A binder for this site on a YppE family protein from Bacillaceae faces a mixed chemical problem. Aromatic and aliphatic side chains lie among acidic and basic ones, so covering the nonpolar surface risks stripping water from charged groups that then need new partners.

Target sequence: MENRSILVNLNESLYEYTRQIEDKFLSVKMSGEKGDFFTQVKPFADEVKEAVDLWKKEASIWIVKNRPKNLHESQIDSAAEQMEMISVQAFYPETSRTRFINYLQSVRFVLTLLRANIDKYQT

Starting binder, a 67-residue minibinder: MLTPEQRERLKAILDAEQGEPTALRAYLRTMSPEGRRRAFRFLMRYAETQRAADLAHKAYSRVEREQ

Structure prediction before any mutation:
């Protein structure tokens, strides 16, 4: 029986959520129509937060065990916060594009860096 | 982490806002950037109406543009 790491699965799931978040941001900016908070924003943000909380826990455990030289728990903590922020902000047309994209890029950087470290230790 | 006092203050201010979220912006300005992000996440989860969520977003966004 072959098993993938739970952390790899969570990391890939979060990366997919960043695509959904980016797509929502772009469509909301274009339409100018903000998302309905209780039928769209909150259910999505809650789903993302659940995934982020699990990812954060597993990533922190992985870092403590493996002691990678170029990845720190503070980066995990920052990415988790940024992910939660953009999962809500994407639904508001008034959200600053520059700040949103900076958070999105920062989250993706951490997700990519973590995956590279996992692959390095598992090859 | 927001303190229990900060959470209660944020709730009370948001619940009392009638239109332009002036009081909420004033309180957010007293916080660090990290504190404001925590306050935003808390308020968006606390909000029980579309109006409350929109006011919290409006207040946070204004203060962040000032920085």

The structures and effects described here are predictions from modelling, and none has been checked in the laboratory. Mutations are always in the binder, which meets the target through its third and fourth helices. Each candidate is built on the current lead and compared with it.

We begin with His57Phe in helix 4, where the histidine rests against target Tyr92 and hydrogen-bonds to Thr95. The candidate ranks higher and becomes the current lead. Phenylalanine gives up the hydrogen bond but packs against target Gln89 as well as Tyr92, suggesting that a nonpolar ring suits this spot better than a polar one.

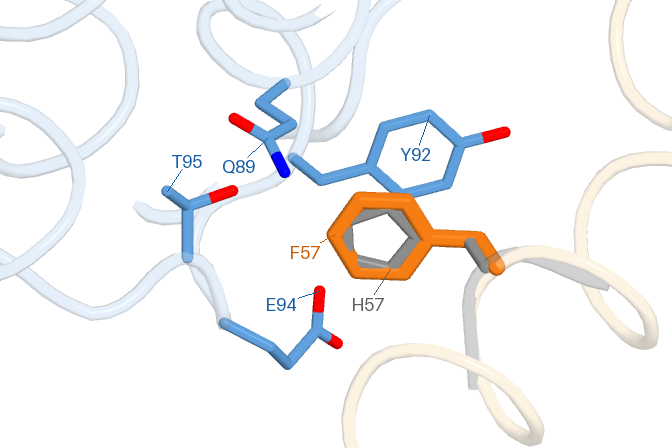
His57Phe near target Gln89, Tyr92 and Thr95, with the old side chain gray, the new one orange and target residues blue. These views use one predicted model apiece and draw its polar contacts as dashes; the discussion ignores those that don't recur across predictions.

Gln50Val, in the same helix, replaces a glutamine that packs on target Phe37 and hydrogen-bonds to its backbone. Predicted affinity decreases. Valine touches target Phe38 instead, and its hydrocarbon side chain cannot supply the hydrogen bond, a likely reason for the decline.

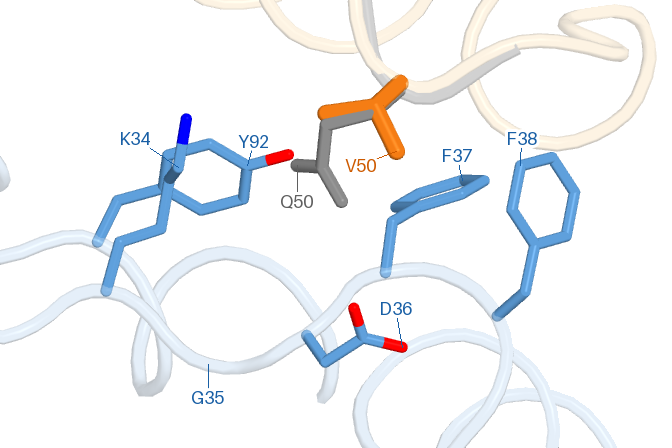
Gln50Val beside target Phe37 and Phe38.

Phe57Val exchanges the ring lying against target Gln89 and Tyr92 for a small branched group. This is expected to hurt. Valine keeps only Tyr92, with which binder Met44 also loses contact. Being nonpolar is apparently not enough without the ring's breadth.

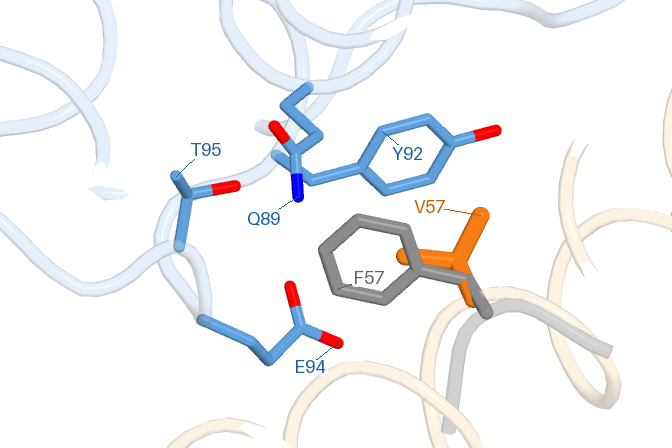
Phe57Val with target Gln89 and Tyr92.

Tyr60Phe + Glu64Lys alters two helix 4 residues: the tyrosine contacts target Met85, while the glutamate forms a salt bridge and a backbone hydrogen bond with target Arg99. The candidate ranks far lower, and the model cannot place it reliably on the target. Repulsion between lysine and Arg99 is plausible, but the missing hydroxyl cannot be excluded as a cause.

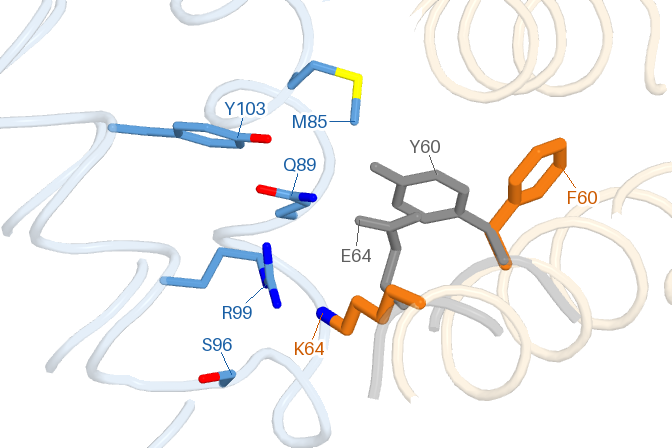
Tyr60Phe + Glu64Lys near target Met85 and Arg99.

Phe40Thr + Glu64Asp shortens both that glutamate and a helix 3 residue packed against target Met85 and Gln89. Predicted affinity decreases sharply. Aspartate keeps the Arg99 salt bridge and adds a hydrogen bond to target Tyr103, whereas threonine hardly reaches Met85. The lost ring is the likelier cause, though it is not tested alone.

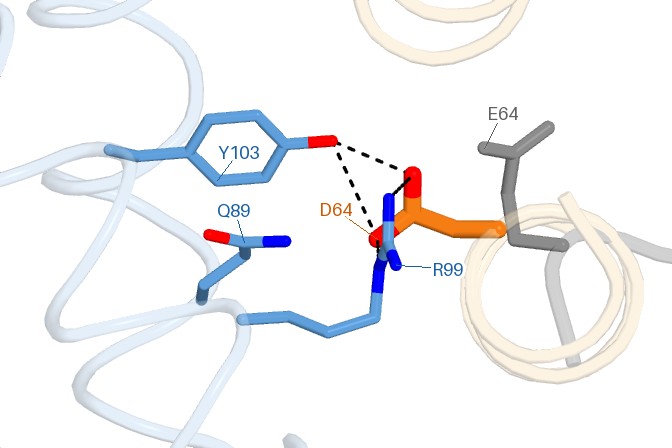
Glu64Asp with target Arg99 and Tyr103.

Glu48Asp + Glu64Gln trims a loop residue that grazes target Phe38 and neutralizes the partner of target Arg99. The ranking is essentially unchanged, and the current lead stays. Asp48 remains peripheral and Gln64 only brushes Arg99, so this salt bridge seems dispensable.

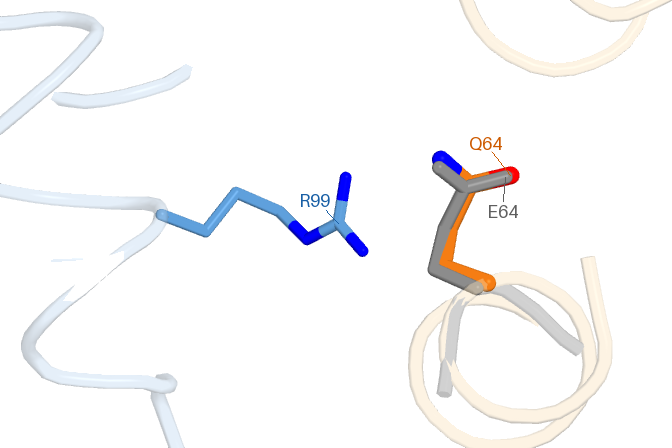
Glu64Gln opposite target Arg99.

In Arg38Gln + Gln50Glu, the helix 3 arginine scarcely touches target Glu81, while the glutamine holds target Phe37 by packing and a hydrogen bond. The pair is superior by the score, and both mutations are carried forward. Gln38 stays marginal. Glu50 preserves the Phe37 interactions and gains a salt bridge to target Lys34, which may outweigh its closeness to the acidic Asp36. The two contributions are not separated.

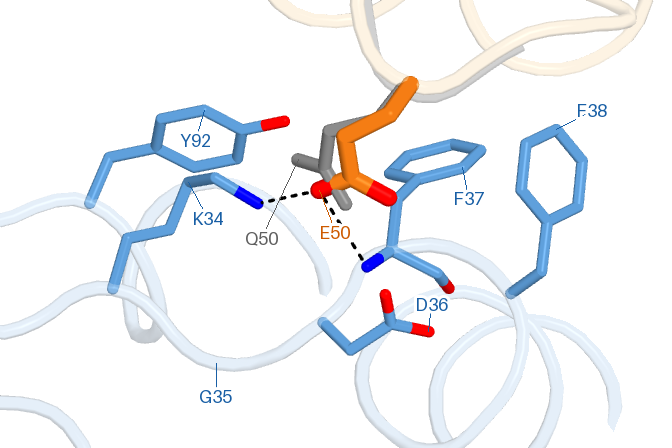
Gln50Glu among target Lys34, Asp36 and Phe37.

Next comes Arg41Leu + Ser61Asn. The arginine, in helix 3, forms salt bridges with target Glu81 and Glu84 and packs on Met85; the serine, in helix 4, has no lasting contact. Predicted affinity increases, making this the current lead. Leucine packs against target Glu84 and Met85, binder Arg45 takes over the bridge to Glu84, and Asn61 hydrogen-bonds to the backbone of target Glu94. Binder Phe57 shifts its contact from Gln89 to Glu94. Nonpolar cover for the methionine, the new hydrogen bond, or both could explain the gain.

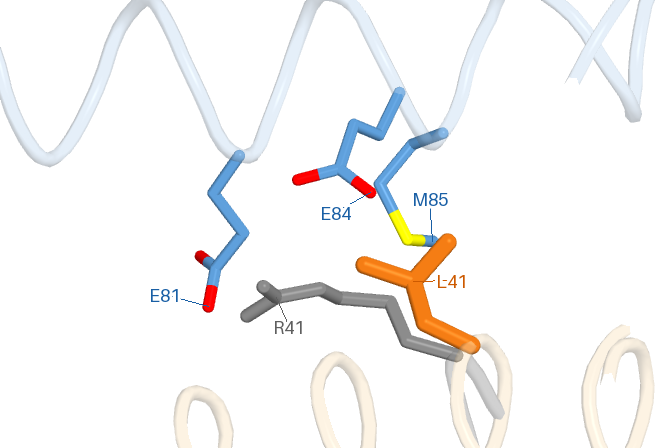
Arg41Leu facing target Glu81, Glu84 and Met85.

Leu41Phe enlarges the side chain now lying on target Glu84 and Met85. The result is much inferior by the score. Although the ring also reaches target Glu81, binder Phe40 loses Gln89, Met44 loses Val88 and Phe57 loses Glu94. A bulky, rigid group here probably keeps its neighbors from seating properly.

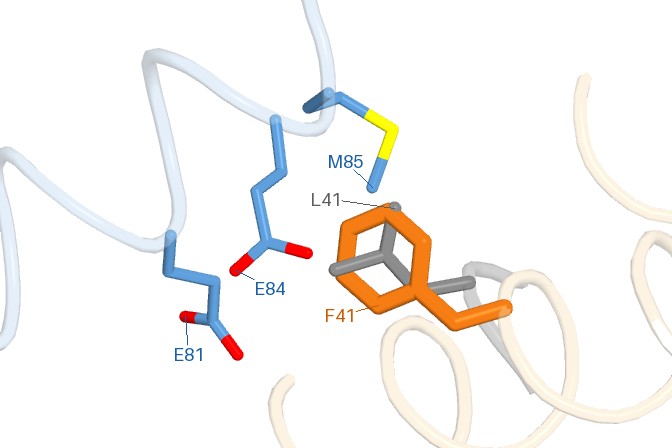
Leu41Phe against target Glu81, Glu84 and Met85.

Arg65Tyr replaces a residue near the end of helix 4 that hydrogen-bonds to the backbone of target Glu94. Predicted affinity holds level, and the mutation is not kept. Tyrosine merely skims target Arg99, implying that the arginine's bond adds little.

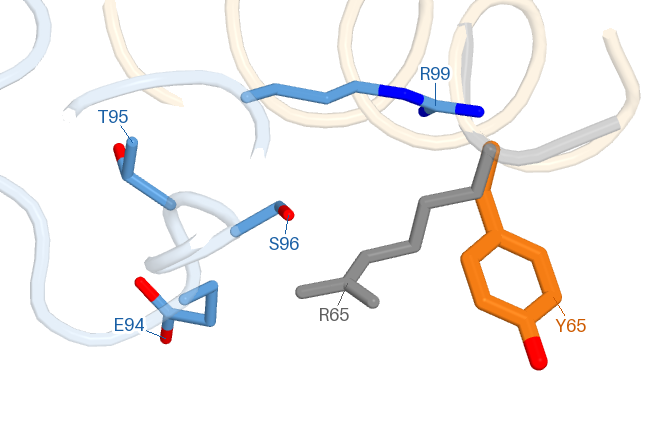
Arg65Tyr near target Glu94 and Arg99.

Thr49Ala + Ala53Val changes a loop residue at the fringe of target Phe38 and a helix 4 alanine set against target Phe37. The candidate ranks lower. Ala49 remains at the fringe and valine contacts both rings, but binder Met44 loses target Tyr92, and both Phe57 and Asn61 lose Glu94. The extra bulk may push the helix out of position.

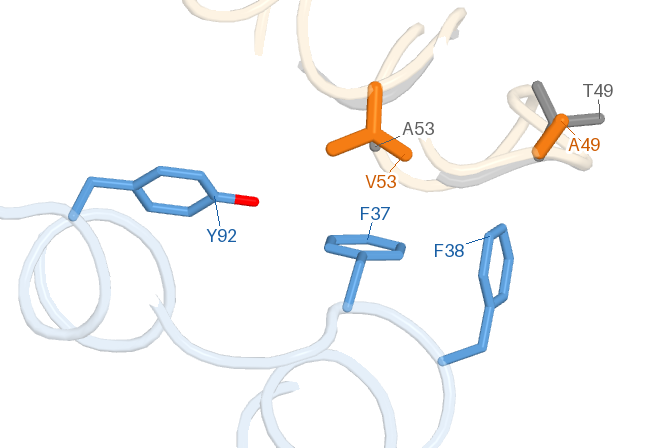
Thr49Ala + Ala53Val beside target Phe37 and Phe38.

Ala47Ser + Ala53Gly adds a hydroxyl to a loop residue that brushes target Phe38 and removes the methyl group touching Phe37. Together they are expected to hurt considerably. Ser47 packs on target Phe37 and makes a backbone hydrogen bond with Lys42, but glycine hardly meets the target, and binder Asn61 loses its hydrogen bond. Glycine may both leave a gap and loosen the helix, though the serine could share responsibility.

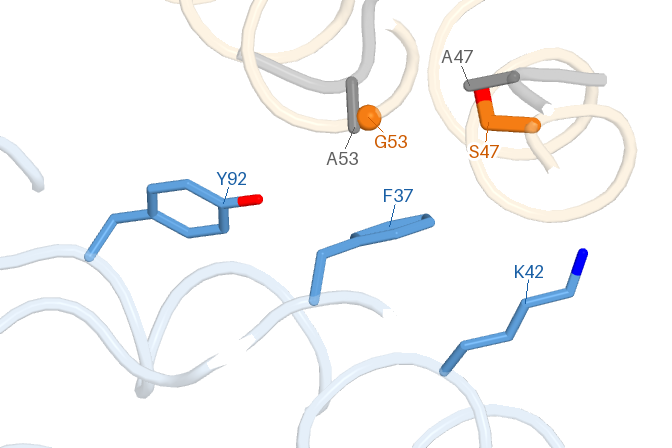
Ala47Ser + Ala53Gly with target Phe37, Lys42 and Tyr92.

Tyr60His + Arg65Gln revisits the contact with target Met85 and the hydrogen bond to target Glu94. It ranks about level with the current lead, which stands. Both new side chains touch the target only faintly, so neither original contact appears essential.

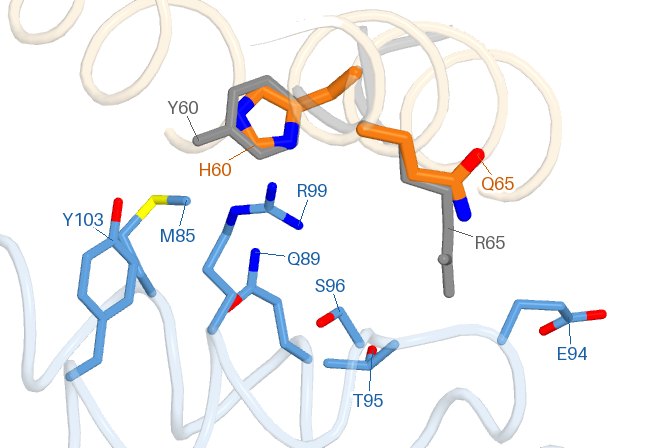
Tyr60His + Arg65Gln near target Met85, Glu94 and Arg99.

Ala47Gln + Glu50Ser lengthens the loop residue near target Phe38 and shortens the glutamate that engages target Lys34 and Phe37. Predicted affinity decreases. Neither replacement makes a firm contact. Serine is probably too short to reproduce the hydrogen bond and packing, and it has no charge for the lysine, although Gln47 may also matter.

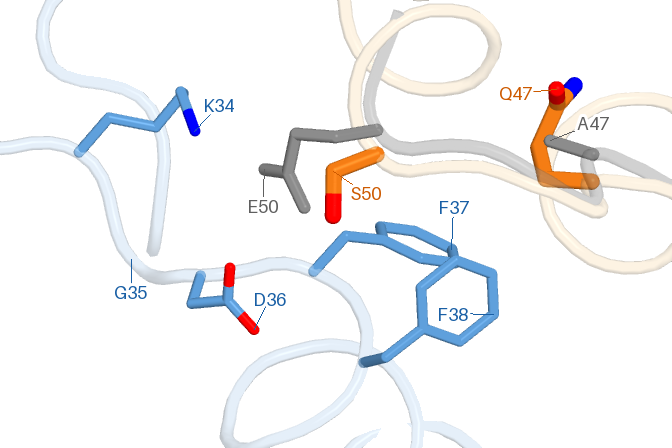
Ala47Gln + Glu50Ser around target Lys34, Asp36, Phe37 and Phe38.

Phe40Tyr + Glu64Gln puts a hydroxyl on the ring covering target Met85, Val88 and Gln89, and again neutralizes the partner of Arg99. This candidate ranks far lower. Tyrosine hydrogen-bonds to Gln89 but loses Val88, while Gln64 retains only the backbone bond to Arg99. Because Glu64Gln was tolerated in an earlier pairing, suspicion falls on the hydroxyl, which may shift the ring off its nonpolar seat.

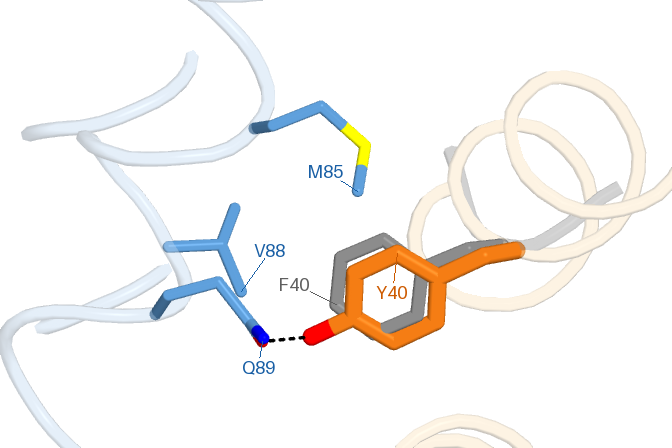
Phe40Tyr over target Met85, Val88 and Gln89.

Arg37Phe + Phe57Leu involves both helices. Binder Arg37 bridges to target Glu81 and packs on Met85, while Phe57 lies against target Tyr92 and Glu94. The combination is far inferior by the score, and no dependable bound arrangement emerges. Losing the charge pair, the ring at 57, or both might be responsible.

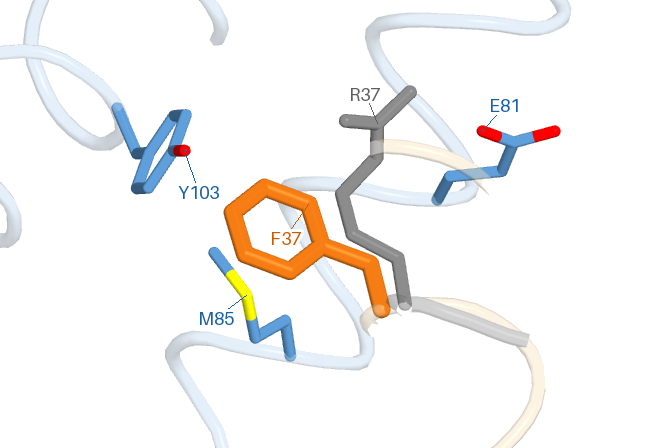
Arg37Phe near target Glu81 and Met85.

Arg36Gln + Arg65Ala removes a helix 3 arginine with no persistent target contact and the arginine bonded to the backbone of target Glu94. The expected effect is negligible, so neither is adopted. Gln36 stays clear of the target, Ala65 just grazes Arg99, and binder Glu64 gains a hydrogen bond to target Tyr103. Position 65 again looks permissive.

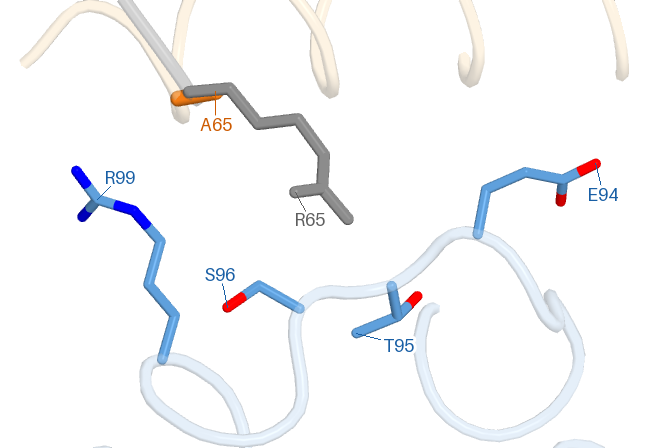
Arg65Ala near target Glu94 and Arg99.

Leu41Phe + Glu50Ser alters the leucine on target Glu84 and Met85 together with the glutamate at target Lys34 and Phe37. It ranks lower. Phe41 again reaches target Glu81 while binder Phe40 and Met44 lose packing, consistent with crowding, and Ser50 trades the glutamate's interactions for a hydrogen bond to target Asp36. The drop is smaller than with Leu41Phe alone, which the contacts do not explain.

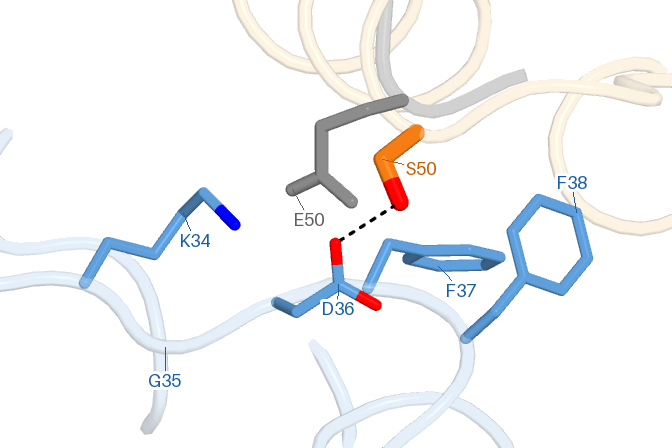
Glu50Ser among target Lys34, Asp36 and Phe37.

The best design overall carries Arg38Gln + Arg41Leu + Gln50Glu + His57Phe + Ser61Asn. It ranks far higher than the starting binder, and its interface is modelled with confidence.

Final sequence: MLTPEQRERLKAILDAEQGEPTALRAYLRTMSPEGRRQAFLFLMRYAETERAADLAFKAYNRVEREQ

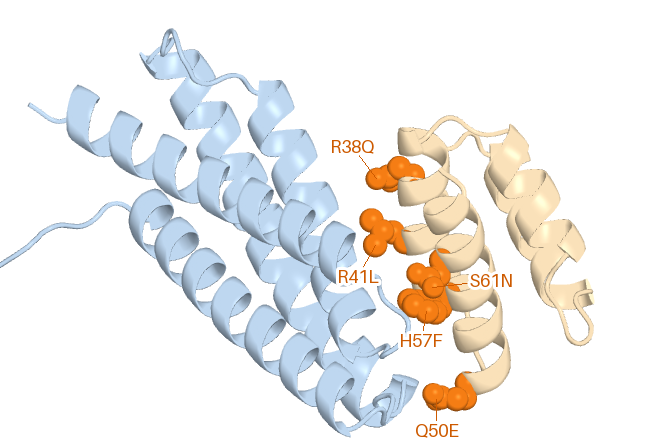
The final complex, with the target pale blue, the binder pale orange and side chains that differ from the start as orange spheres.

For this target, the predictions favor a closely fitted nonpolar center. Binder Phe40 covers target Met85, Val88 and Gln89, Leu41 adjoins it on Met85, and Phe57 lies against Tyr92. The unmutated Met44 spans target Phe37, Val88 and Tyr92, and Ala53 supplies a small contact with Phe37. Around this center, they favor polar groups that reach specific partners: Glu50 for target Lys34 and the Phe37 backbone, Asn61 for the Glu94 backbone, and probably Arg37 for Glu81. Position 65 tolerates varied side chains, and positions 60 and 64 allow some change.

The predictions disfavor phenylalanine at 41, valine at 50 or 57 and, on the less certain evidence of paired mutations, threonine or tyrosine at 40, serine at 50, glycine or valine at 53, and a positive charge at 64 facing target Arg99. A new contact is best judged by what it does to the packing around it.